The target was the portal protein of an unclassified Caudoviricetes virus. The site, approached by a nanobody through CDR2 and CDR3, consisted mostly of loops and neighbouring strands.

Target sequence: MANNLLDCVKQVYSNMSTPLNIYRAKVLSTSPIKCECLHNRKLVLSGNIIDVPKHIESISEGDTIYLMPYDDGQRYFMLGILGG

Starting nanobody: QVQLQESGGGLVQAGGSLRLSCAASERTSSLKVMGWFRQGPGKEREFAAAIGSFRGSTYYADSVKGRFTISRDNDKNTVYLQMNSLKPDDTAVYYCAASSLFLPSSSFTPDNFDYWGQGTQVTVSS

Modelled complex:
Amino acid sequence: MANNLLDCVKQVYSNMSTPLNIYRAKVLSTSPIKCECLHNRKLVLSGNIIDVPKHIESISEGDTIYLMPYDDGQRYFMLGILGG
Amino acid sequence: QVQLQESGGGLVQAGGSLRLSCAASERTSSLKVMGWFRQGPGKEREFAAAIGSFRGSTYYADSVKGRFTISRDNDKNTVYLQMNSLKPDDTAVYYCAASSLFLPSSSFTPDNFDYWGQGTQVTVSS
């Protein structure tokens, strides 16, 4: 039943502790890393709170990157760099 | 659409205590951080305390650490600021604030908070 399935999905979603959020950001500098959230340009993230996985070997000023916040927004995991 | 309502302000003697409350009207799961800012006479609005919405981590300005405690009641969408050992310098209008974005603690500034209450006056007399 569509209503029963929708209710089940809503119940599972409401029990999740943290909704998934992915931020897009523009790299402002690389040493140290600074980036500006494109959704809220007043929010600048920098330095040691950004986790860069090993397979991302370089980033450049002007790149658009994808970040996932965790630890109530105190740390951010870099998911990737926008191609192109 | 989120409305924040403060209460609990007033006049208190130095060394005394007050407890401020802030009730959010809806959608507390969409709010990522809630907290308190204050504005003393002739001063800019400054950060006092905040609490993260999911892990409940707490953050305090140096001027209030050890004296103020922020907490929340998830069942009622309410955040509390317990203010102990009050000093005349704590005299200010206290504003409840909330953000729909996750923020690192270095970004707990007025510009990054989307929703604001009207403020409640706290006056600490000598």
């Amino acid at each position: 039943m569509a209503n029963n399935l929708l209710d089940c999905v809503k119940q599972v979603y409401s029990n999740m502790s943290t909704p998934l959020n992915i931020y897009r950001a523009k790299v402002l500098s690389t040493s140290p890393i600074k980036c500006e959230c494109l959704h809220n340009r007043k929010l600048v993230l920098s330095g040691n709170i950004i986790d860069v996985p090993k397979h991302i070997e370089s980033i450049s000023e002007g790149d658009t990157i994808y970040l996932m916040p965790y630890d109530d927004g105190q740390r951010y995991f870099m998911l990737g760099i926008l191609g192109g | 659409q989120v409305q924040l309502q403060e209460s609990g302000g007033g006049l208190v003697q130095a060394g005394g205590s007050l407890r401020l409350s802030c009730a959010a009207s809806e959608r507390t799961s969409s709010l990522k951080v809630m907290g308190w800012f204050r504005q003393g006479p002739g001063k800019e609005r400054e950060f006092a305390a905040a609490i993260g919405s999911f892990r409940g981590s707490t953050y305090y300005a140096d001027s209030v650490k050890g004296r103020f405690t922020i907490s929340r009641d998830n069942d009622k969408n309410t955040v509390y600021l317990q203010m102990n050992s009050l000093k005349p310098d704590d005299t200010a209008v206290y504003y409840c604030a909330a953000s729909s974005l996750f923020l690192p603690s270095s970004s707990f500034t007025p510009d990054n908070f989307d929703y604001w209450g009207q403020g409640t006056q706290v006056t600490v007399s000598s």

All structures and outcomes described here were computed, and none was measured. Residues are numbered sequentially along each chain, not by an antibody scheme. Each mutant was built from and compared with the best design so far, called the reference.

## Mutant 1: positions 101, 104 and 112

CDR3 received L to F at position 101, P to I at position 104 and N to L at position 112. L101 had rested on target Y23 and N40, P104 had nestled against target L43, L45, I49 and Y76, and N112 had hydrogen-bonded to target N40.

The mutant came out far behind in the prediction. No reliable pose emerged, so contacts could not explain the loss.

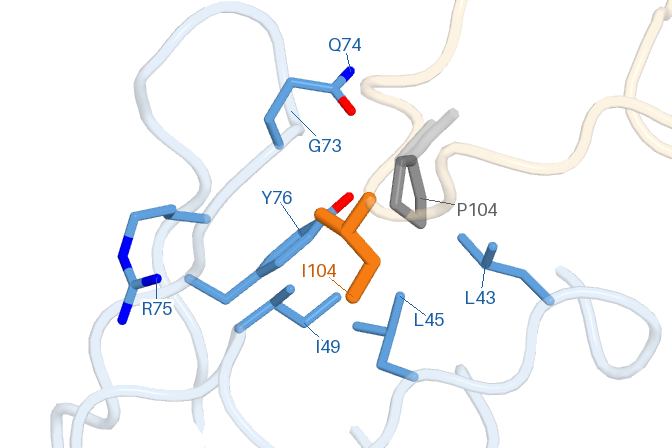
P to I at position 104, overlaid on the earlier pose near target L43, L45, I49 and Y76, with the old side chain gray, the new orange and the target blue. Here and below, any dashes link polar atoms that lie close in one sampled model; the discussion ignores those that don't recur across predictions.

## Mutant 2: position 54

In CDR2, the mutation was F to M at position 54. The phenylalanine had touched target T18 and made a backbone hydrogen bond to target D72.

This one came out ahead and became the reference. M54 kept the bond but left T18, while binder S57 gained hydrogen bonds to D72. Removing the ring may have let the loop settle better.

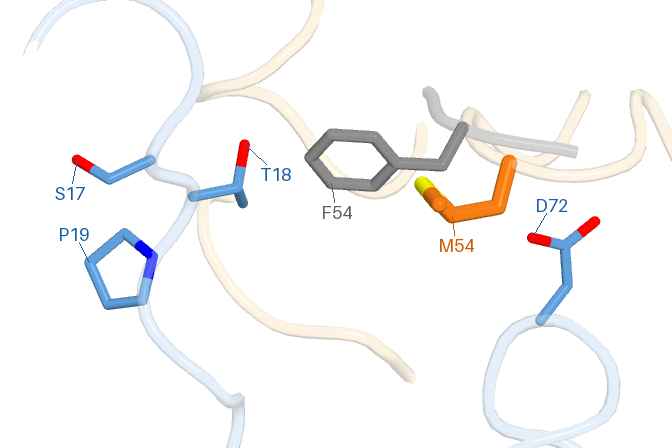
F to M at position 54, beside target S17, T18, P19 and D72.

## Mutant 3: position 107

S to D at position 107 replaced a CDR3 serine that only grazed target L43 and V44.

The prediction put it behind. The aspartate lay against L43, probably a poor neighbour for a charge that prefers water.

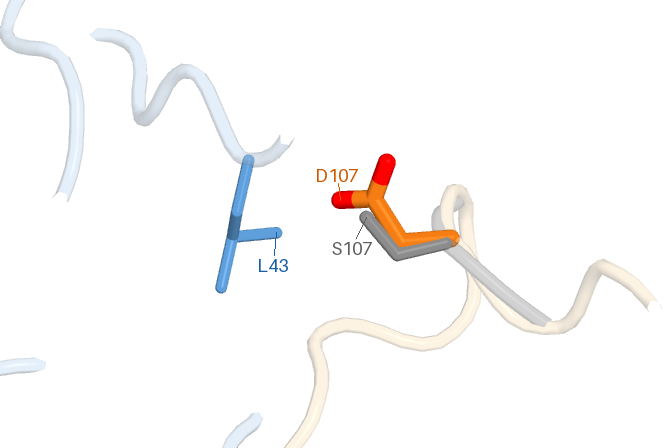
S to D at position 107 near target L43, with the old binder overlaid on the new pose.

## Mutant 4: position 101

Next came L to Y at position 101, where the leucine contacted target Y23, H39 and N40.

The mutant finished ahead and was carried forward. Y101 lay against Y23 and H39, whose rings may suit an aromatic partner. In CDR2, S53 gained a backbone hydrogen bond to target D72, and M54 settled onto target Y70 and D72.

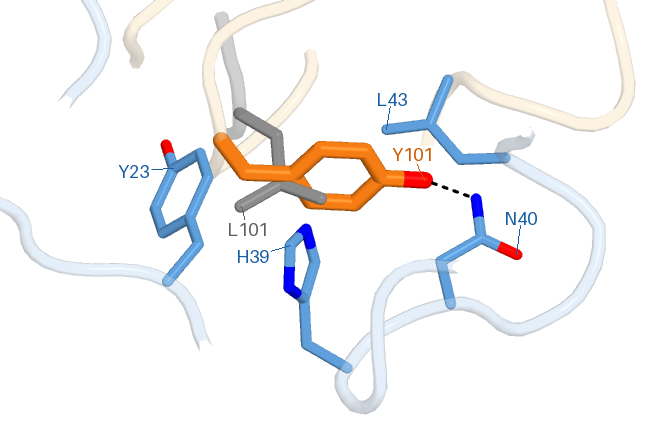
L to Y at position 101, among target Y23, H39, N40 and L43.

## Mutant 5: position 102

F to L at position 102 altered a CDR3 residue that covered target P69, D72 and G73 and made a backbone hydrogen bond to target Y23.

Leucine fell behind. It kept those partners, but binder M54 lost target Y70. The smaller side chain perhaps filled the space less well than a flat ring.

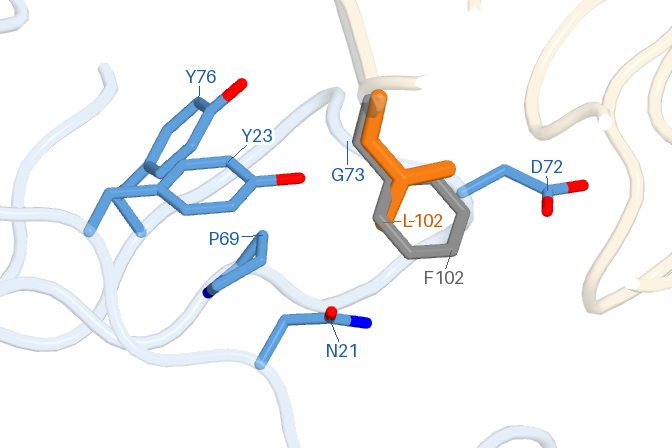
F to L at position 102, with target Y23, P69, D72 and G73.

## Mutant 6: position 54

M to G at position 54 removed a side chain lying on target Y70 and D72.

The prediction was about level, and methionine stayed. Glycine retained the backbone bond to D72, although binder S53 lost its own. This suggested that the earlier gain owed more to shedding phenylalanine than to adding methionine.

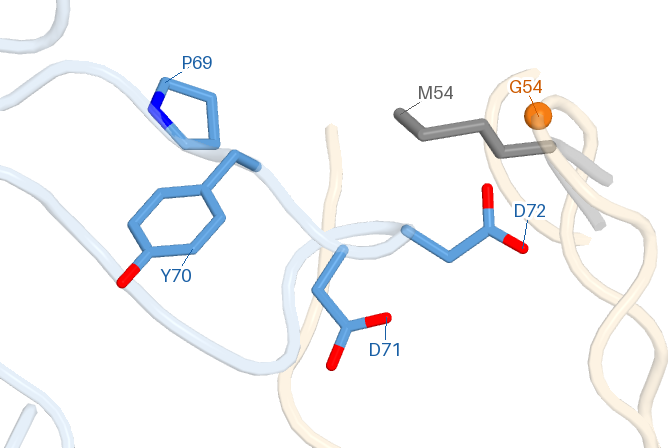
M to G at position 54, beside target P69 through D72.

## Mutant 7: position 111

In CDR3, D to L at position 111 replaced an aspartate that brushed target K42.

The two designs roughly tied, leaving the reference unchanged. Leucine leaned on K42, perhaps trading weak charge attraction for similarly modest nonpolar contact.

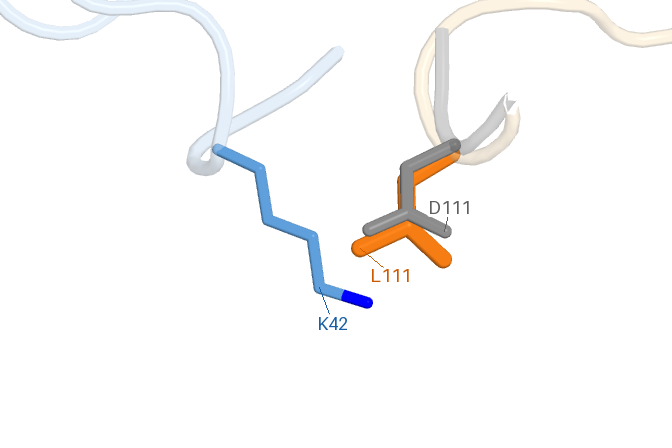
D to L at position 111, next to target K42.

## Mutant 8: positions 30, 55 and 103

This mutant combined S to R at position 30, R to K at position 55 and L to M at position 103. S30, in CDR1, had no lasting target contact. R55 had a salt bridge to target D71 and a backbone bond to D72, while L103 touched target L43 and had a backbone bond to Q74.

Together they came out ahead, and all three entered the reference. R30 stayed free, and K55 and M103 preserved the old contacts. K55 also pressed against D71, and binder Y59 gained a hydrogen bond to target Q74 as binder S105 lost one. A closer fit around D71 and Q74 may have helped, but no single mutation could be credited.

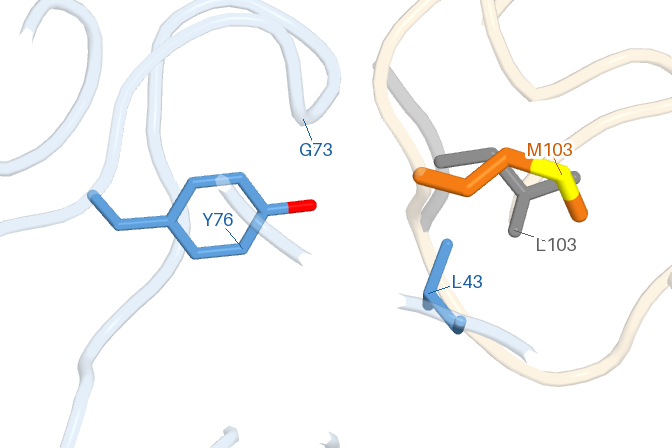
L to M at position 103, near target L43, G73 and Y76.

## Mutant 9: positions 54, 56 and 59

CDR2 took M to K at position 54, G to Y at position 56 and Y to Q at position 59. M54 had lain on target Y70 and D72, G56 had a backbone bond to D72, and Y59 had held target Q74.

The combination trailed the reference. K54 kept only its backbone bond, Y56 and Q59 made no stable contact, and binder K55 lost target D71 and D72. Replacing a flexible glycine may have distorted the loop, though its share was not isolated.

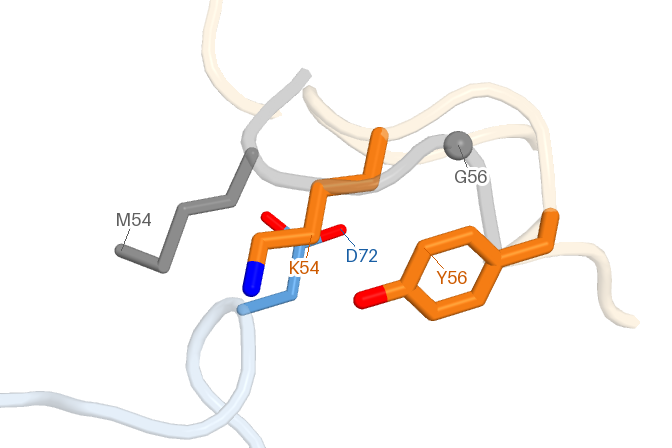
M to K at position 54 and G to Y at position 56 near target D72, with the old binder overlaid on the new pose.

## Mutant 10: position 107

S to A at position 107 removed the hydroxyl from a residue skimming target L43.

The prediction hardly moved, and serine was kept. Alanine touched L43 just as lightly, so a small, uncharged residue seemed sufficient.

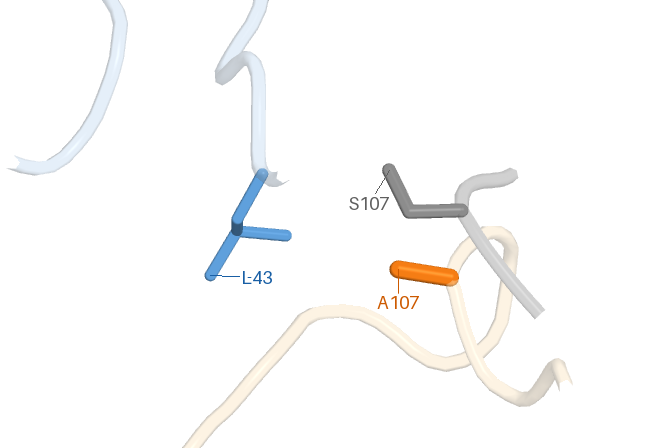
S to A at position 107, beside target L43.

## Mutant 11: positions 57, 108 and 112

The mutations were S to T at position 57, F to L at position 108 and N to H at position 112. S57 had hydrogen-bonded to target D72, F108 had grazed target Q74, and N112 had bonded to target N40.

This set came out behind. T57 preserved serine's contacts, L108 lost touch, and H112 exchanged the N40 bond for contact with target L43. That missing bond was one plausible cause.

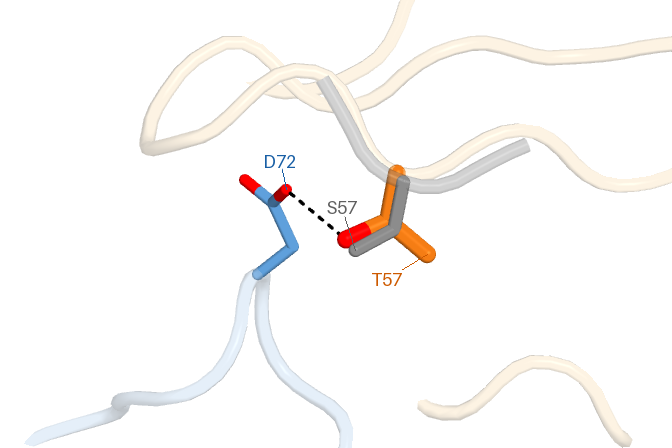
S to T at position 57, with target D72.

## Mutant 12: position 105

S to A at position 105 changed a CDR3 residue with a backbone hydrogen bond to target Q74.

It finished about even and was not adopted. The bond survived, as expected for one that needs no hydroxyl.

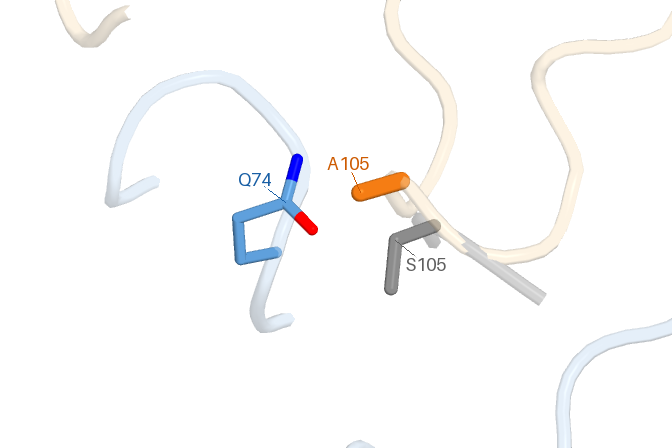
S to A at position 105, with target Q74.

## Mutant 13: positions 56, 104 and 105

Here G to T at position 56 joined P to H at position 104 and S to D at position 105. G56 and S105 had backbone bonds to target D72 and Q74 respectively, and P104 sat against target L45, I49 and Y76.

The prediction placed the mutant far behind. T56 lost D72, binder K55 lost its salt bridge, and D105 kept its bond. H104 retained I49 but left L45 and Y76 for target G73 and Q74. Both loops probably suffered, with polar histidine a poor match for the hydrophobic patch.

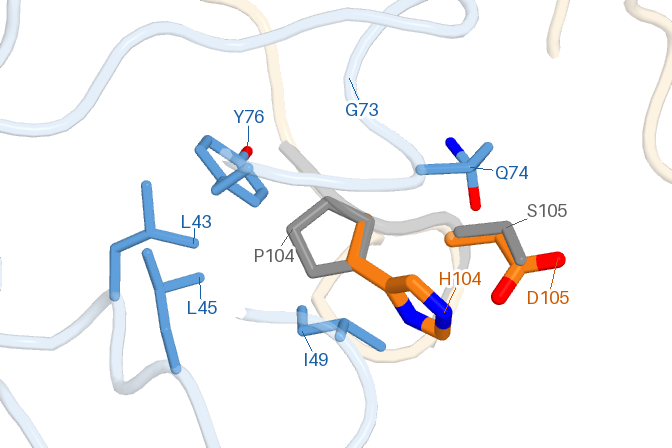
P to H at position 104 and S to D at position 105, near target L45, I49, Q74 and Y76.

## Mutant 14: position 102

F to I at position 102 replaced the ring lying over target P69, D72 and G73.

Isoleucine landed far behind. It left D72 and picked up target N21 and Y23, while binder S53 and M103 lost backbone bonds. Its shape may have unsettled both loops.

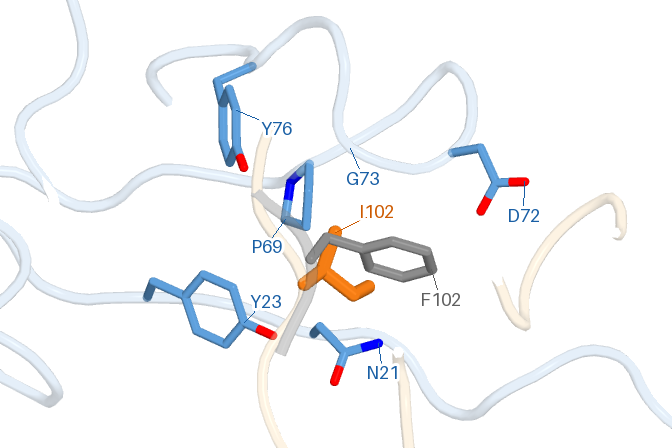
F to I at position 102, among target N21, Y23, P69 and G73.

## Mutant 15: position 102

With F to S at position 102, a small polar group replaced the same ring on target P69, D72 and G73.

The mutant came out behind. Serine added a backbone bond to target Y76 and touched Y23 and P69, but not D72 or G73. The extra bond apparently could not compensate for the ring.

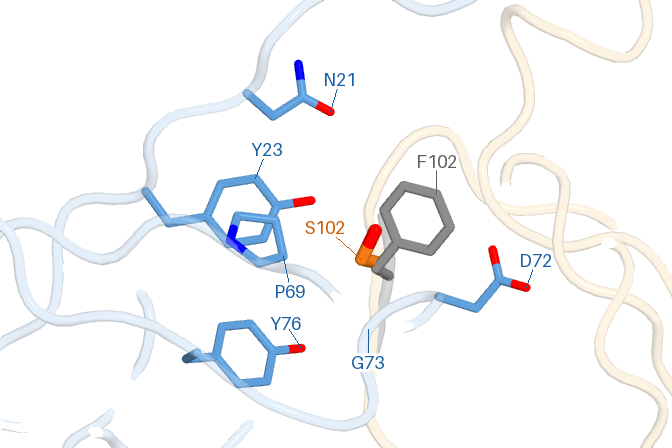
F to S at position 102, near target Y23, P69 and Y76.

## Mutant 16: position 30

R to S at position 30 reverted a residue with no persistent target contact.

The result was essentially a tie, so arginine remained. Serine found no partner either, pointing to positions 55, 103 or both for the gain in mutant 8.

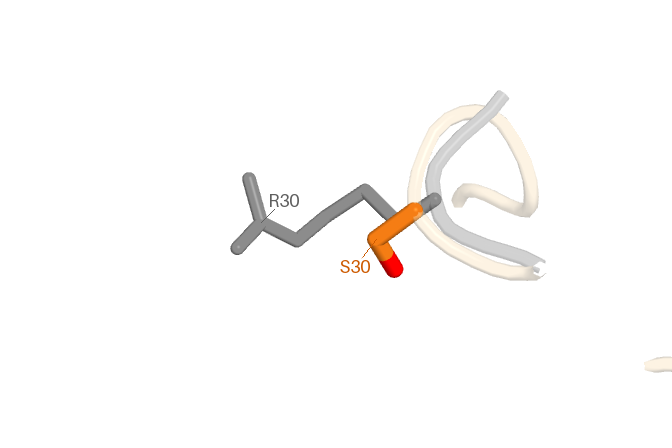
R to S at position 30, with no target residue close enough to draw.

## Mutant 17: position 102

F to T at position 102 again removed the ring from target P69, D72 and G73.

Threonine ended up behind. It kept those partners and added hydrogen bonds to the backbone of D72 and G73, suggesting that broad aromatic coverage mattered more than polar bonds.

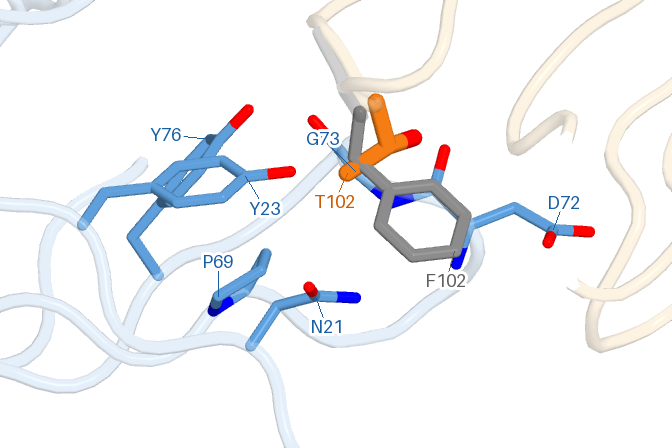
F to T at position 102, beside target Y23, P69, D72 and G73.

## Mutant 18: positions 57, 101 and 105

This mutant carried S to Y at position 57, Y to W at position 101 and S to T at position 105. S57 had bonded to target D72, Y101 had rested on target Y23 and H39, and S105 had bonded to target Q74.

It fell behind in the prediction. W101 and T105 kept the old contacts. Y57 shifted onto target D71, keeping only its backbone bond to D72, and binder S53 and M54 lost contacts. Crowding in CDR2 was a possible cause.

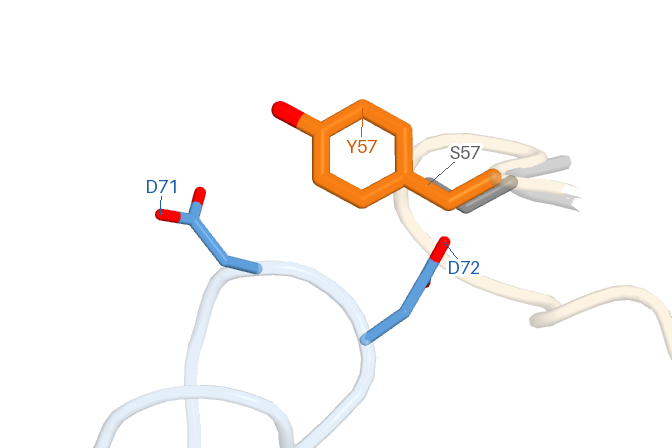
S to Y at position 57, next to target D71 and D72.

## What the predictions favored

Mutant 8 was the best design, far ahead of the start, with a moderately confident predicted interface. It differed from the start by R30, M54, K55, Y101 and M103.

Final sequence: QVQLQESGGGLVQAGGSLRLSCAASERTSRLKVMGWFRQGPGKEREFAAAIGSMKGSTYYADSVKGRFTISRDNDKNTVYLQMNSLKPDDTAVYYCAASSYFMPSSSFTPDNFDYWGQGTQVTVSS

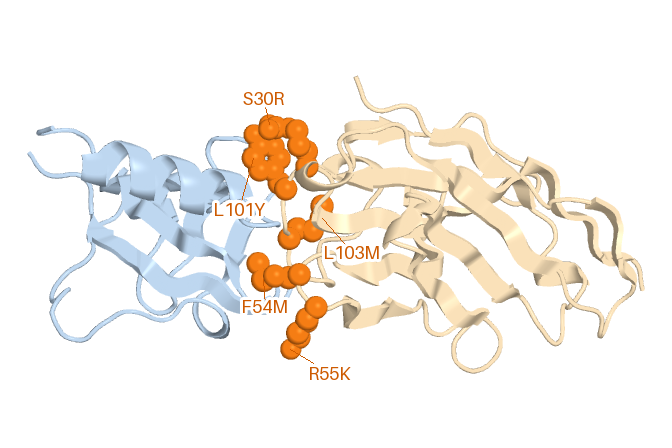
The final complex, with the target pale blue, the binder pale orange and the changed side chains as orange spheres.

The predictions favored a CDR2 that surrounded target D72 with backbone hydrogen bonds from positions 53 to 57. That went with methionine or glycine at 54, lysine at 55 facing target D71, small residues at 56 and 57, and Y59 against target Q74.

In CDR3, they favored tyrosine at 101 against target Y23 and H39, and phenylalanine at 102 over every replacement tried. The best design also had nonpolar M103 on target L43, P104 in the hydrophobic patch and N112 bonded to target N40, though these were never varied alone. Binder positions 30, 105 and 111 tolerated the single mutations tried.

The predictions argued against losing the ring at binder position 102 or placing aspartate at 107. Less certainly, they disfavored bulk at 56 or 57 and replacing the proline at 104.